User: The target is the SMc04008-like domain-containing protein.

Target sequence: MDRLDSIDDAVAAAAFRRLVRHLRHRSDAQNVDLMGLAGFCRNCLSDWVGEAGGLDREEAREAVYGMPYAQWKAQHQRDATPEQLERMADSVKKNG

Starting binder: QSLANMTKKEREKSMVKELLQIVELHHKNGMFQDFSTEENIKALLEVLARKNGLNPKDVSFLPELVKKYYEAVQNDDAEGLIKYIKKLIKKV

Predicted complex (target, then binder):
Amino acid sequence: MDRLDSIDDAVAAAAFRRLVRHLRHRSDAQNVDLMGLAGFCRNCLSDWVGEAGGLDREEAREAVYGMPYAQWKAQHQRDATPEQLERMADSVKKNG
Amino acid sequence: QSLANMTKKEREKSMVKELLQIVELHHKNGMFQDFSTEENIKALLEVLARKNGLNPKDVSFLPELVKKYYEAVQNDDAEGLIKYIKKLIKKV
Repeated sequence: MDRLDSIDDAVAAAAFRRLVRHLRHRSDAQNVDLMGLAGFCRNCLSDWVGEAGGLDREEAREAVYGMPYAQWKAQHQRDATPEQLERMADSVKKNG
Repeated sequence: QSLANMTKKEREKSMVKELLQIVELHHKNGMFQDFSTEENIKALLEVLARKNGLNPKDVSFLPELVKKYYEAVQNDDAEGLIKYIKKLIKKV
């Protein structure tokens, strides 16, 4: 049995909320950076929340970002550099 | 290695298939408009060309593809862009 599957749901939820709040604090880490590093970003987390909870995309995004996504983009998103785009393109291929 | 044995047409098809994967992922995740400037779209396509062993200047469809991508972003029409890319894959 994978030990992850045995973690109590309340513990997993607390850890997930800490992860999300940490990502909110690290708004300097662009979604393109997260995609480049690990092949997922805040929008992926939002989609996973929405899938698990039956939320529409906008509701799920507000849960993860703590604000409407359009507002978060206006406040925090920067244009991607060629280097960020290259890392993202390489990473996306690995998602399969 | 696999790239070294590919013709120019095969490399172009690989480039466009890779773009399709990116556009579909971005659309699924609501990121389609995150690369909204023509400059960033061009940079992405040039990166994809180089990753597939192509000189961007030698990819004849690249200028039109940049234009189509940008128009799709402006019109919020990711599905239209996906259709265009799928047709391009068949032609290349």

Every structure and effect on binding here comes from computation, not experiment.

The first candidate combines Asp34Leu and Leu44Thr. The binder's loop residue Asp34 hydrogen-bonds to target Tyr69 and forms a salt bridge with Lys73, while Leu44 in helix 2 grazes target Leu85 and Met88. Does the pair help, hurt or do neither?

Advisor: It hurts predicted binding. No reliable pose emerges, so the new contacts are unknown and neither replacement can be singled out.

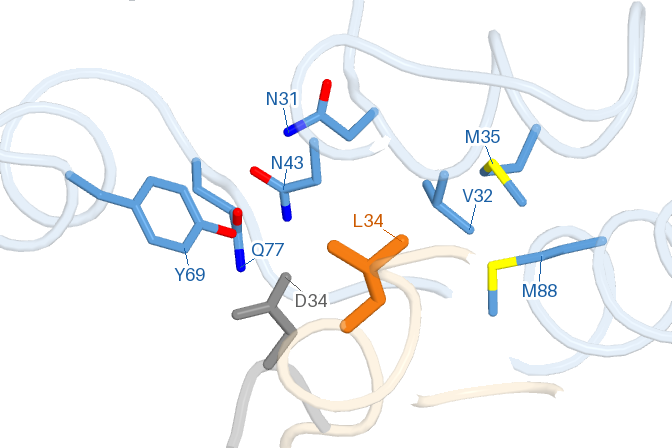
Asp34Leu near target Asn43, Tyr69 and Gln77, with the old side chain gray, the new one orange and target residues blue. These views use one predicted model apiece and draw its polar contacts as dashes; the discussion ignores those that don't recur across predictions.

User: Can Asp34Gln alone, at that same loop position, be considered beneficial?

Advisor: No, it is predicted to be detrimental, and the binder's placement is uncertain. Glutamine is polar but uncharged, which suggests the negative charge matters here.

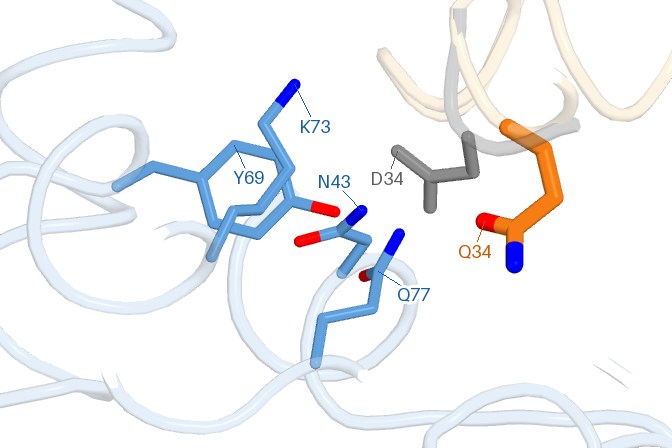
Asp34Gln laid onto the earlier pose, beside target Tyr69 and Lys73.

User: Characterise Asp34Val together with Glu18Ile. Glu18, in helix 1, rests against target Lys93.

Advisor: Unfavourable: modelled binding suffers, again without a dependable pose. Removing two acids that sit near target lysines may be the cost.

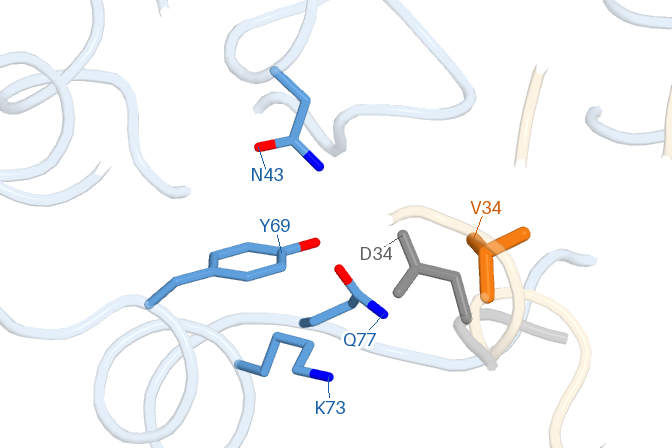
Asp34Val beside target Tyr69 and Lys73.

User: Ile22 in helix 1 touches target Ala89 and Val92. Is the Ile22Arg version a better binder?

Advisor: No, they are predicted to be on par. Arginine keeps target Ala89 and forms a salt bridge with Glu86, but the pose shifts, with gains and losses that may cancel. The starting design remains the current lead.

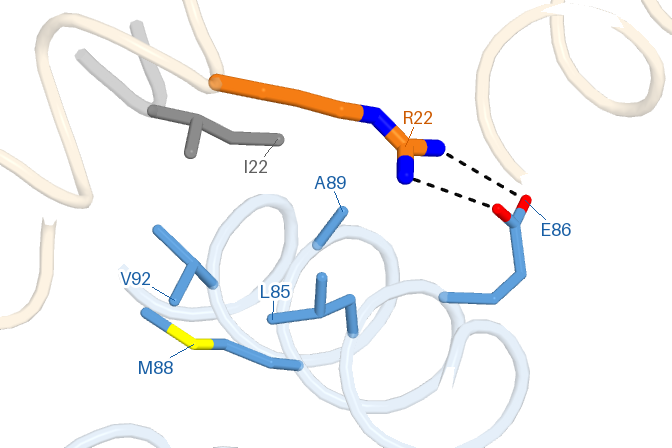
Ile22Arg among target Glu86, Ala89 and Val92.

User: What's the verdict on Leu44Ile plus Val47Lys? In helix 2, Leu44 skims target Leu85 and Met88, and Val47 meets target Glu86.

Advisor: Unfavourable, with weaker predicted binding. Without a trustworthy pose, the contacts cannot explain it.

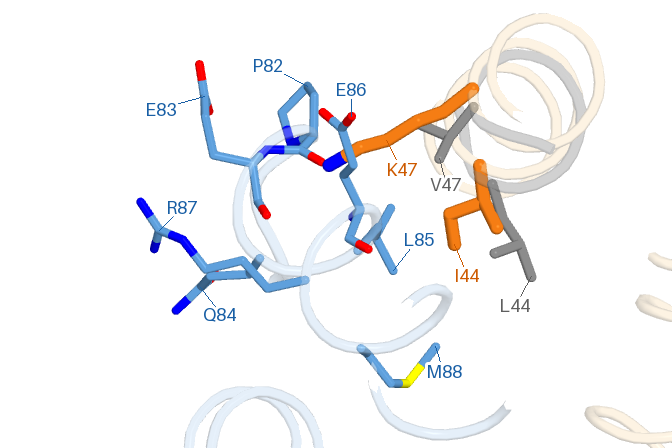
Val47Lys and Leu44Ile laid onto the earlier pose, near target Leu85, Glu86 and Met88.

User: If we make Leu25Tyr and Lys51Arg, do we lose affinity? Leu25 in helix 1 contacts target Met35 and Val92. Lys51 in helix 2 pairs with target Asp90, close to the like-charged Lys93.

Advisor: No, we gain predicted affinity, and this becomes the current lead. Tyrosine keeps leucine's contacts and adds hydrogen bonds to target Asn95 and the Gly39 backbone. Arginine forms salt bridges with both Glu86 and Asp90 on the target. Either replacement could account for the gain.

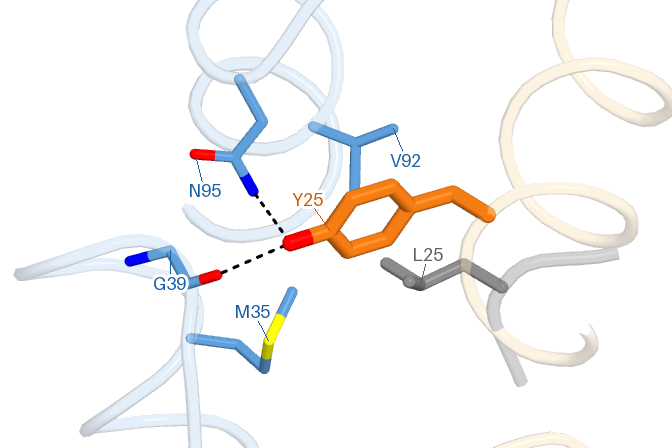
Leu25Tyr with target Met35, Gly39, Val92 and Asn95.

User: Rate Asp34Glu with Asn40Gln. Asp34 now hydrogen-bonds to target Asn43 and Tyr69, with a backbone bond to Gln77. Asn40 in helix 2 touches target Asp79 and bonds to the Ala80 backbone.

Advisor: The pair helps greatly in the prediction, and both are carried forward. Glu34 hydrogen-bonds to target Asn31, Tyr69 and Gln77, and binder Gln33 gains a backbone bond to target Lys73. Gln40 repeats the old contacts, so glutamate's longer reach is a plausible reason, though this candidate does not isolate it.

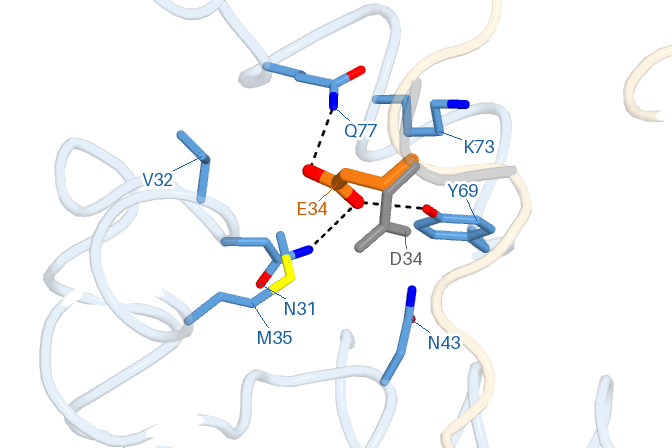
Asp34Glu with target Asn31, Tyr69 and Gln77.

User: Can Ile22Val plus Arg51Ile be regarded as beneficial? Ile22 lies against target Met88, Ala89 and Val92, and Arg51 pairs with target Glu86 and Asp90.

Advisor: No, it is computed to be highly detrimental. Valine keeps the same partners, but Ile51 only touches target Glu86, and the binder's loop loses contacts too. The missing salt bridges probably contribute.

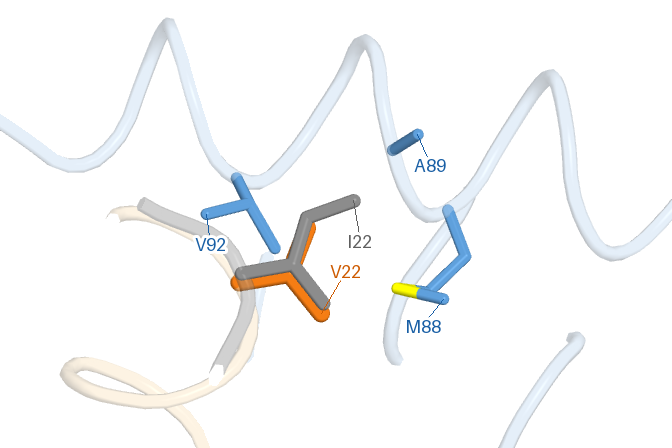
Ile22Val against target Met88, Ala89 and Val92.

User: Characterise Gln33Asp. This loop residue has only its backbone bond to target Lys73.

Advisor: Favourable: predicted binding improves, making this the current lead. Aspartate keeps that bond and adds a salt bridge to target Arg61. This charge pairing likely explains the gain, although nearby hydrogen bonds also rearrange.

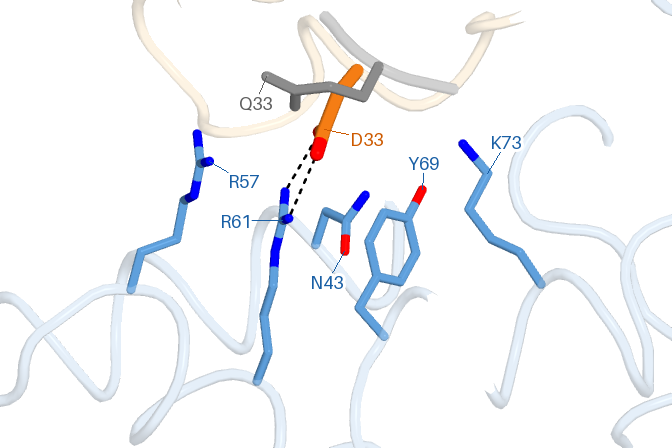
Gln33Asp near target Arg57, Arg61 and Lys73.

User: Does Leu44Tyr make a better binder than the current lead? Leucine scarcely reaches target Leu85 and Met88.

Advisor: No, they are level in the prediction, so leucine stays. Tyrosine settles against both residues, but binder Gln40 loses a hydrogen bond to target Asp79, perhaps offsetting the extra packing.

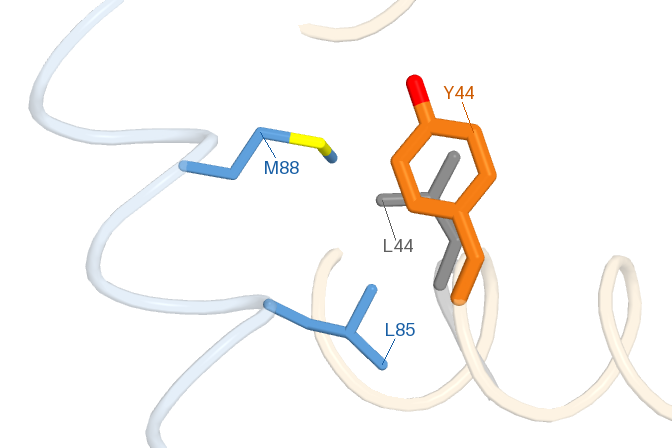
Leu44Tyr beside target Leu85 and Met88.

User: What's the verdict on Glu34Asp with Phe35Arg? Glu34 bonds to target Asn31, Tyr69 and Gln77, and its loop neighbour Phe35 nestles against target Val32, Leu85 and Met88.

Advisor: Unfavourable, with weaker binding expected. Asp34 retains only backbone bonds, and Arg35 hardly meets the hydrophobic patch. A shorter acid and a charge facing nonpolar residues could both hurt.

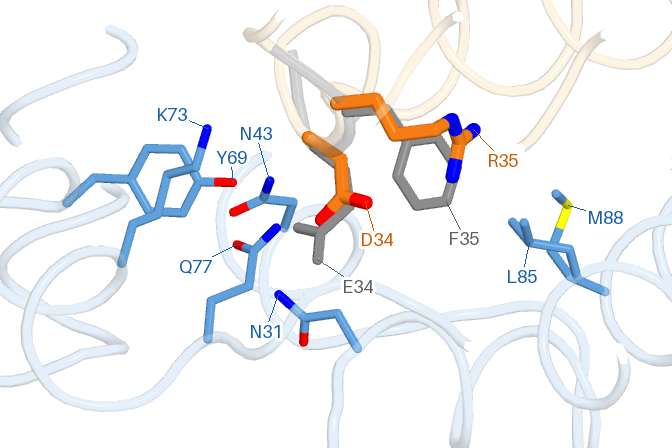
Glu34Asp and Phe35Arg with target Asn31, Tyr69, Leu85 and Met88.

User: Do we lose affinity with Ile22Leu? Isoleucine currently contacts target Ala89 and Val92.

Advisor: No, predicted affinity is kept, and the current lead stands. Leucine touches only target Val92, suggesting that this position tolerates some change in shape.

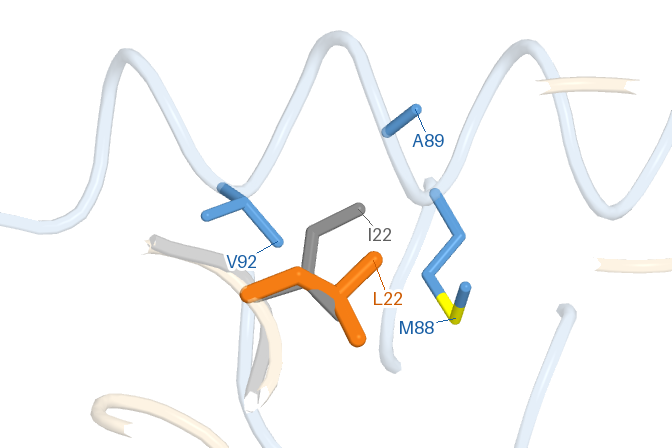
Ile22Leu near target Met88, Ala89 and Val92.

User: Rate Phe35Ala alone, replacing the ring that meets target Val32, Leu85 and Met88.

Advisor: It hurts modelled binding severely. Alanine makes no lasting contact, and binder Glu34 loses its hydrogen bonds to target Asn31 and Tyr69. The ring seems both to cover the patch and to steady its neighbour.

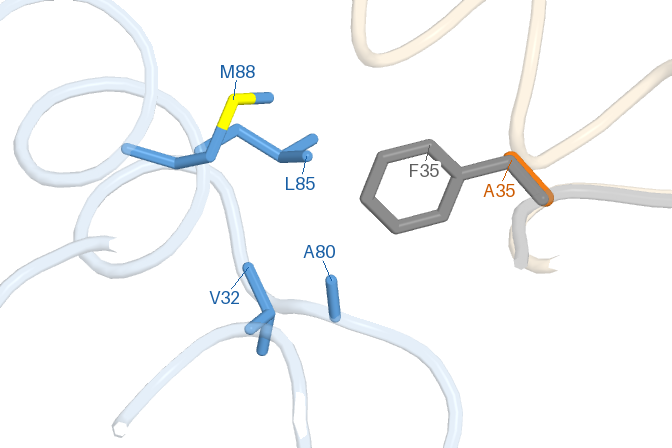
Phe35Ala with target Val32, Leu85 and Met88.

User: Is Asn29Arg plus Glu34Asp beneficial? Asn29 in helix 1 brushes target Asn43, Cys44, Asp47 and Trp48, while Glu34 bonds to target Asn31, Tyr69 and Gln77.

Advisor: No, it is predicted to be very harmful. Arg29 gains a salt bridge with target Asp47, but Asp34 trades target Asn31 for Asn43, and binder Phe35 loses target Val32. Disturbing the loop may outweigh the new bridge.

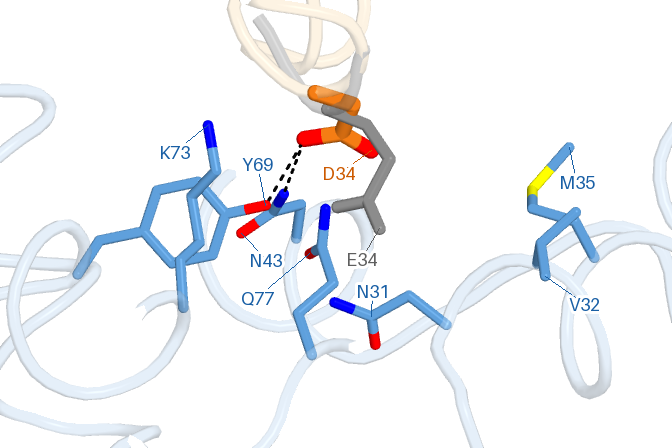
Glu34Asp among target Asn31, Asn43, Tyr69 and Gln77.

User: Characterise Tyr25Asn with Phe35Trp. Tyr25 engages target Gly39, Val92 and Asn95, and Phe35 covers the hydrophobic patch.

Advisor: Unfavourable: computed binding suffers. Tryptophan keeps phenylalanine's partners, whereas Asn25 reaches only target Val92. That hints at the loss of tyrosine, though the bulkier ring may also cost something.

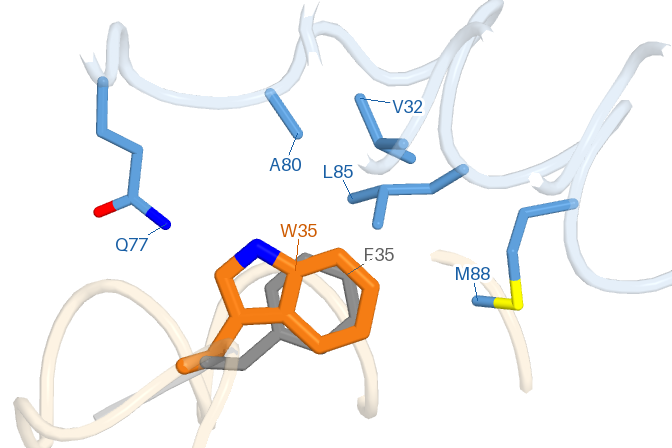
Phe35Trp against target Val32, Leu85 and Met88.

User: Is a candidate with Asp33Gly and Glu34Asp better than the current lead? Asp33 pairs with target Arg61, and Glu34 bonds to target Asn31, Tyr69 and Gln77.

Advisor: No, it is predicted to be a far poorer binder. Glycine has no stable contact, and Asp34 bonds to target Asn43 and Tyr69 but misses Asn31. The lost salt bridge and a looser loop probably both play a part.

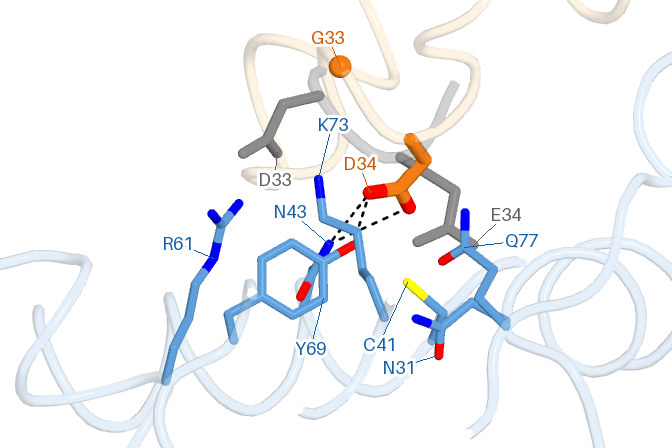
Glu34Asp and Asp33Gly with target Asn31, Arg61 and Tyr69.

User: What's the verdict on His26Gln plus Ile89Val? His26 in helix 1 leans on target Met88, while the binder's Ile89, in helix 4, has no consistent target contact.

Advisor: Unfavourable, with weaker predicted binding. Neither new residue holds a contact with the target. Losing histidine's packing is a plausible cause, but an effect of Val89 on the binder's fold cannot be excluded.

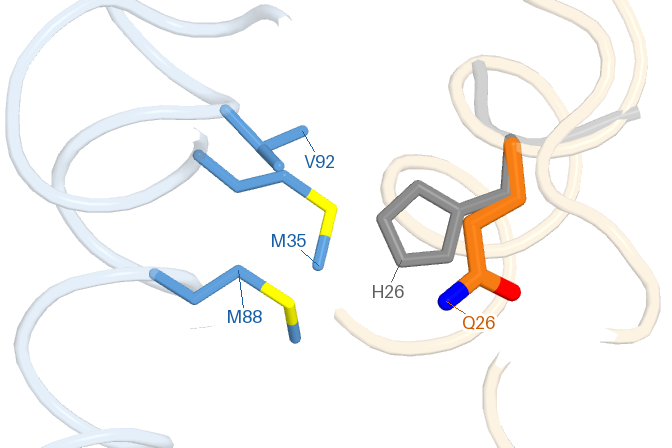
His26Gln near target Met35, Met88 and Val92.

User: Which candidate is best overall?

Advisor: The one carrying Leu25Tyr, Gln33Asp, Asp34Glu, Asn40Gln and Lys51Arg. It is predicted to bind far better than the start, with a confidently modelled interface.

Final sequence: QSLANMTKKEREKSMVKELLQIVEYHHKNGMFDEFSTEEQIKALLEVLARRNGLNPKDVSFLPELVKKYYEAVQNDDAEGLIKYIKKLIKKV

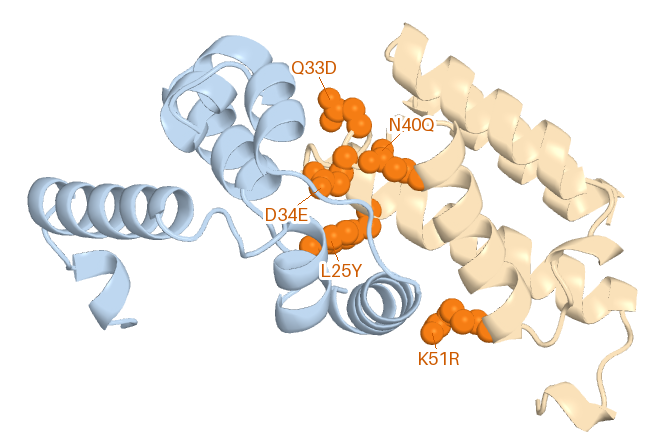
The final complex, with the target pale blue, the binder pale orange and side chains that differ from the start as orange spheres.

User: What does this target want from a binder?

Advisor: The predictions favour a binder loop with two acids followed by an aromatic ring. Asp33 pairs with target Arg61, Glu34 reaches target Asn31, Tyr69 and Gln77, and Phe35 covers target Val32, Leu85 and Met88.

On the helices, they favour Tyr25 against target Gly39 and Asn95, His26 against target Met88, and Arg51 pairing with target Glu86 and Asp90, although this evidence comes from paired replacements, as does that for Glu34 and Gln40. Binder position 22 accepts leucine or arginine, and position 44 tyrosine, without predicted gain.

They disfavour an uncharged residue at 34, and every candidate that shortens Glu34 to aspartate alongside another replacement fares worse. They also argue against a small or charged side chain at 35, and against giving up the salt bridges at 33 and 51.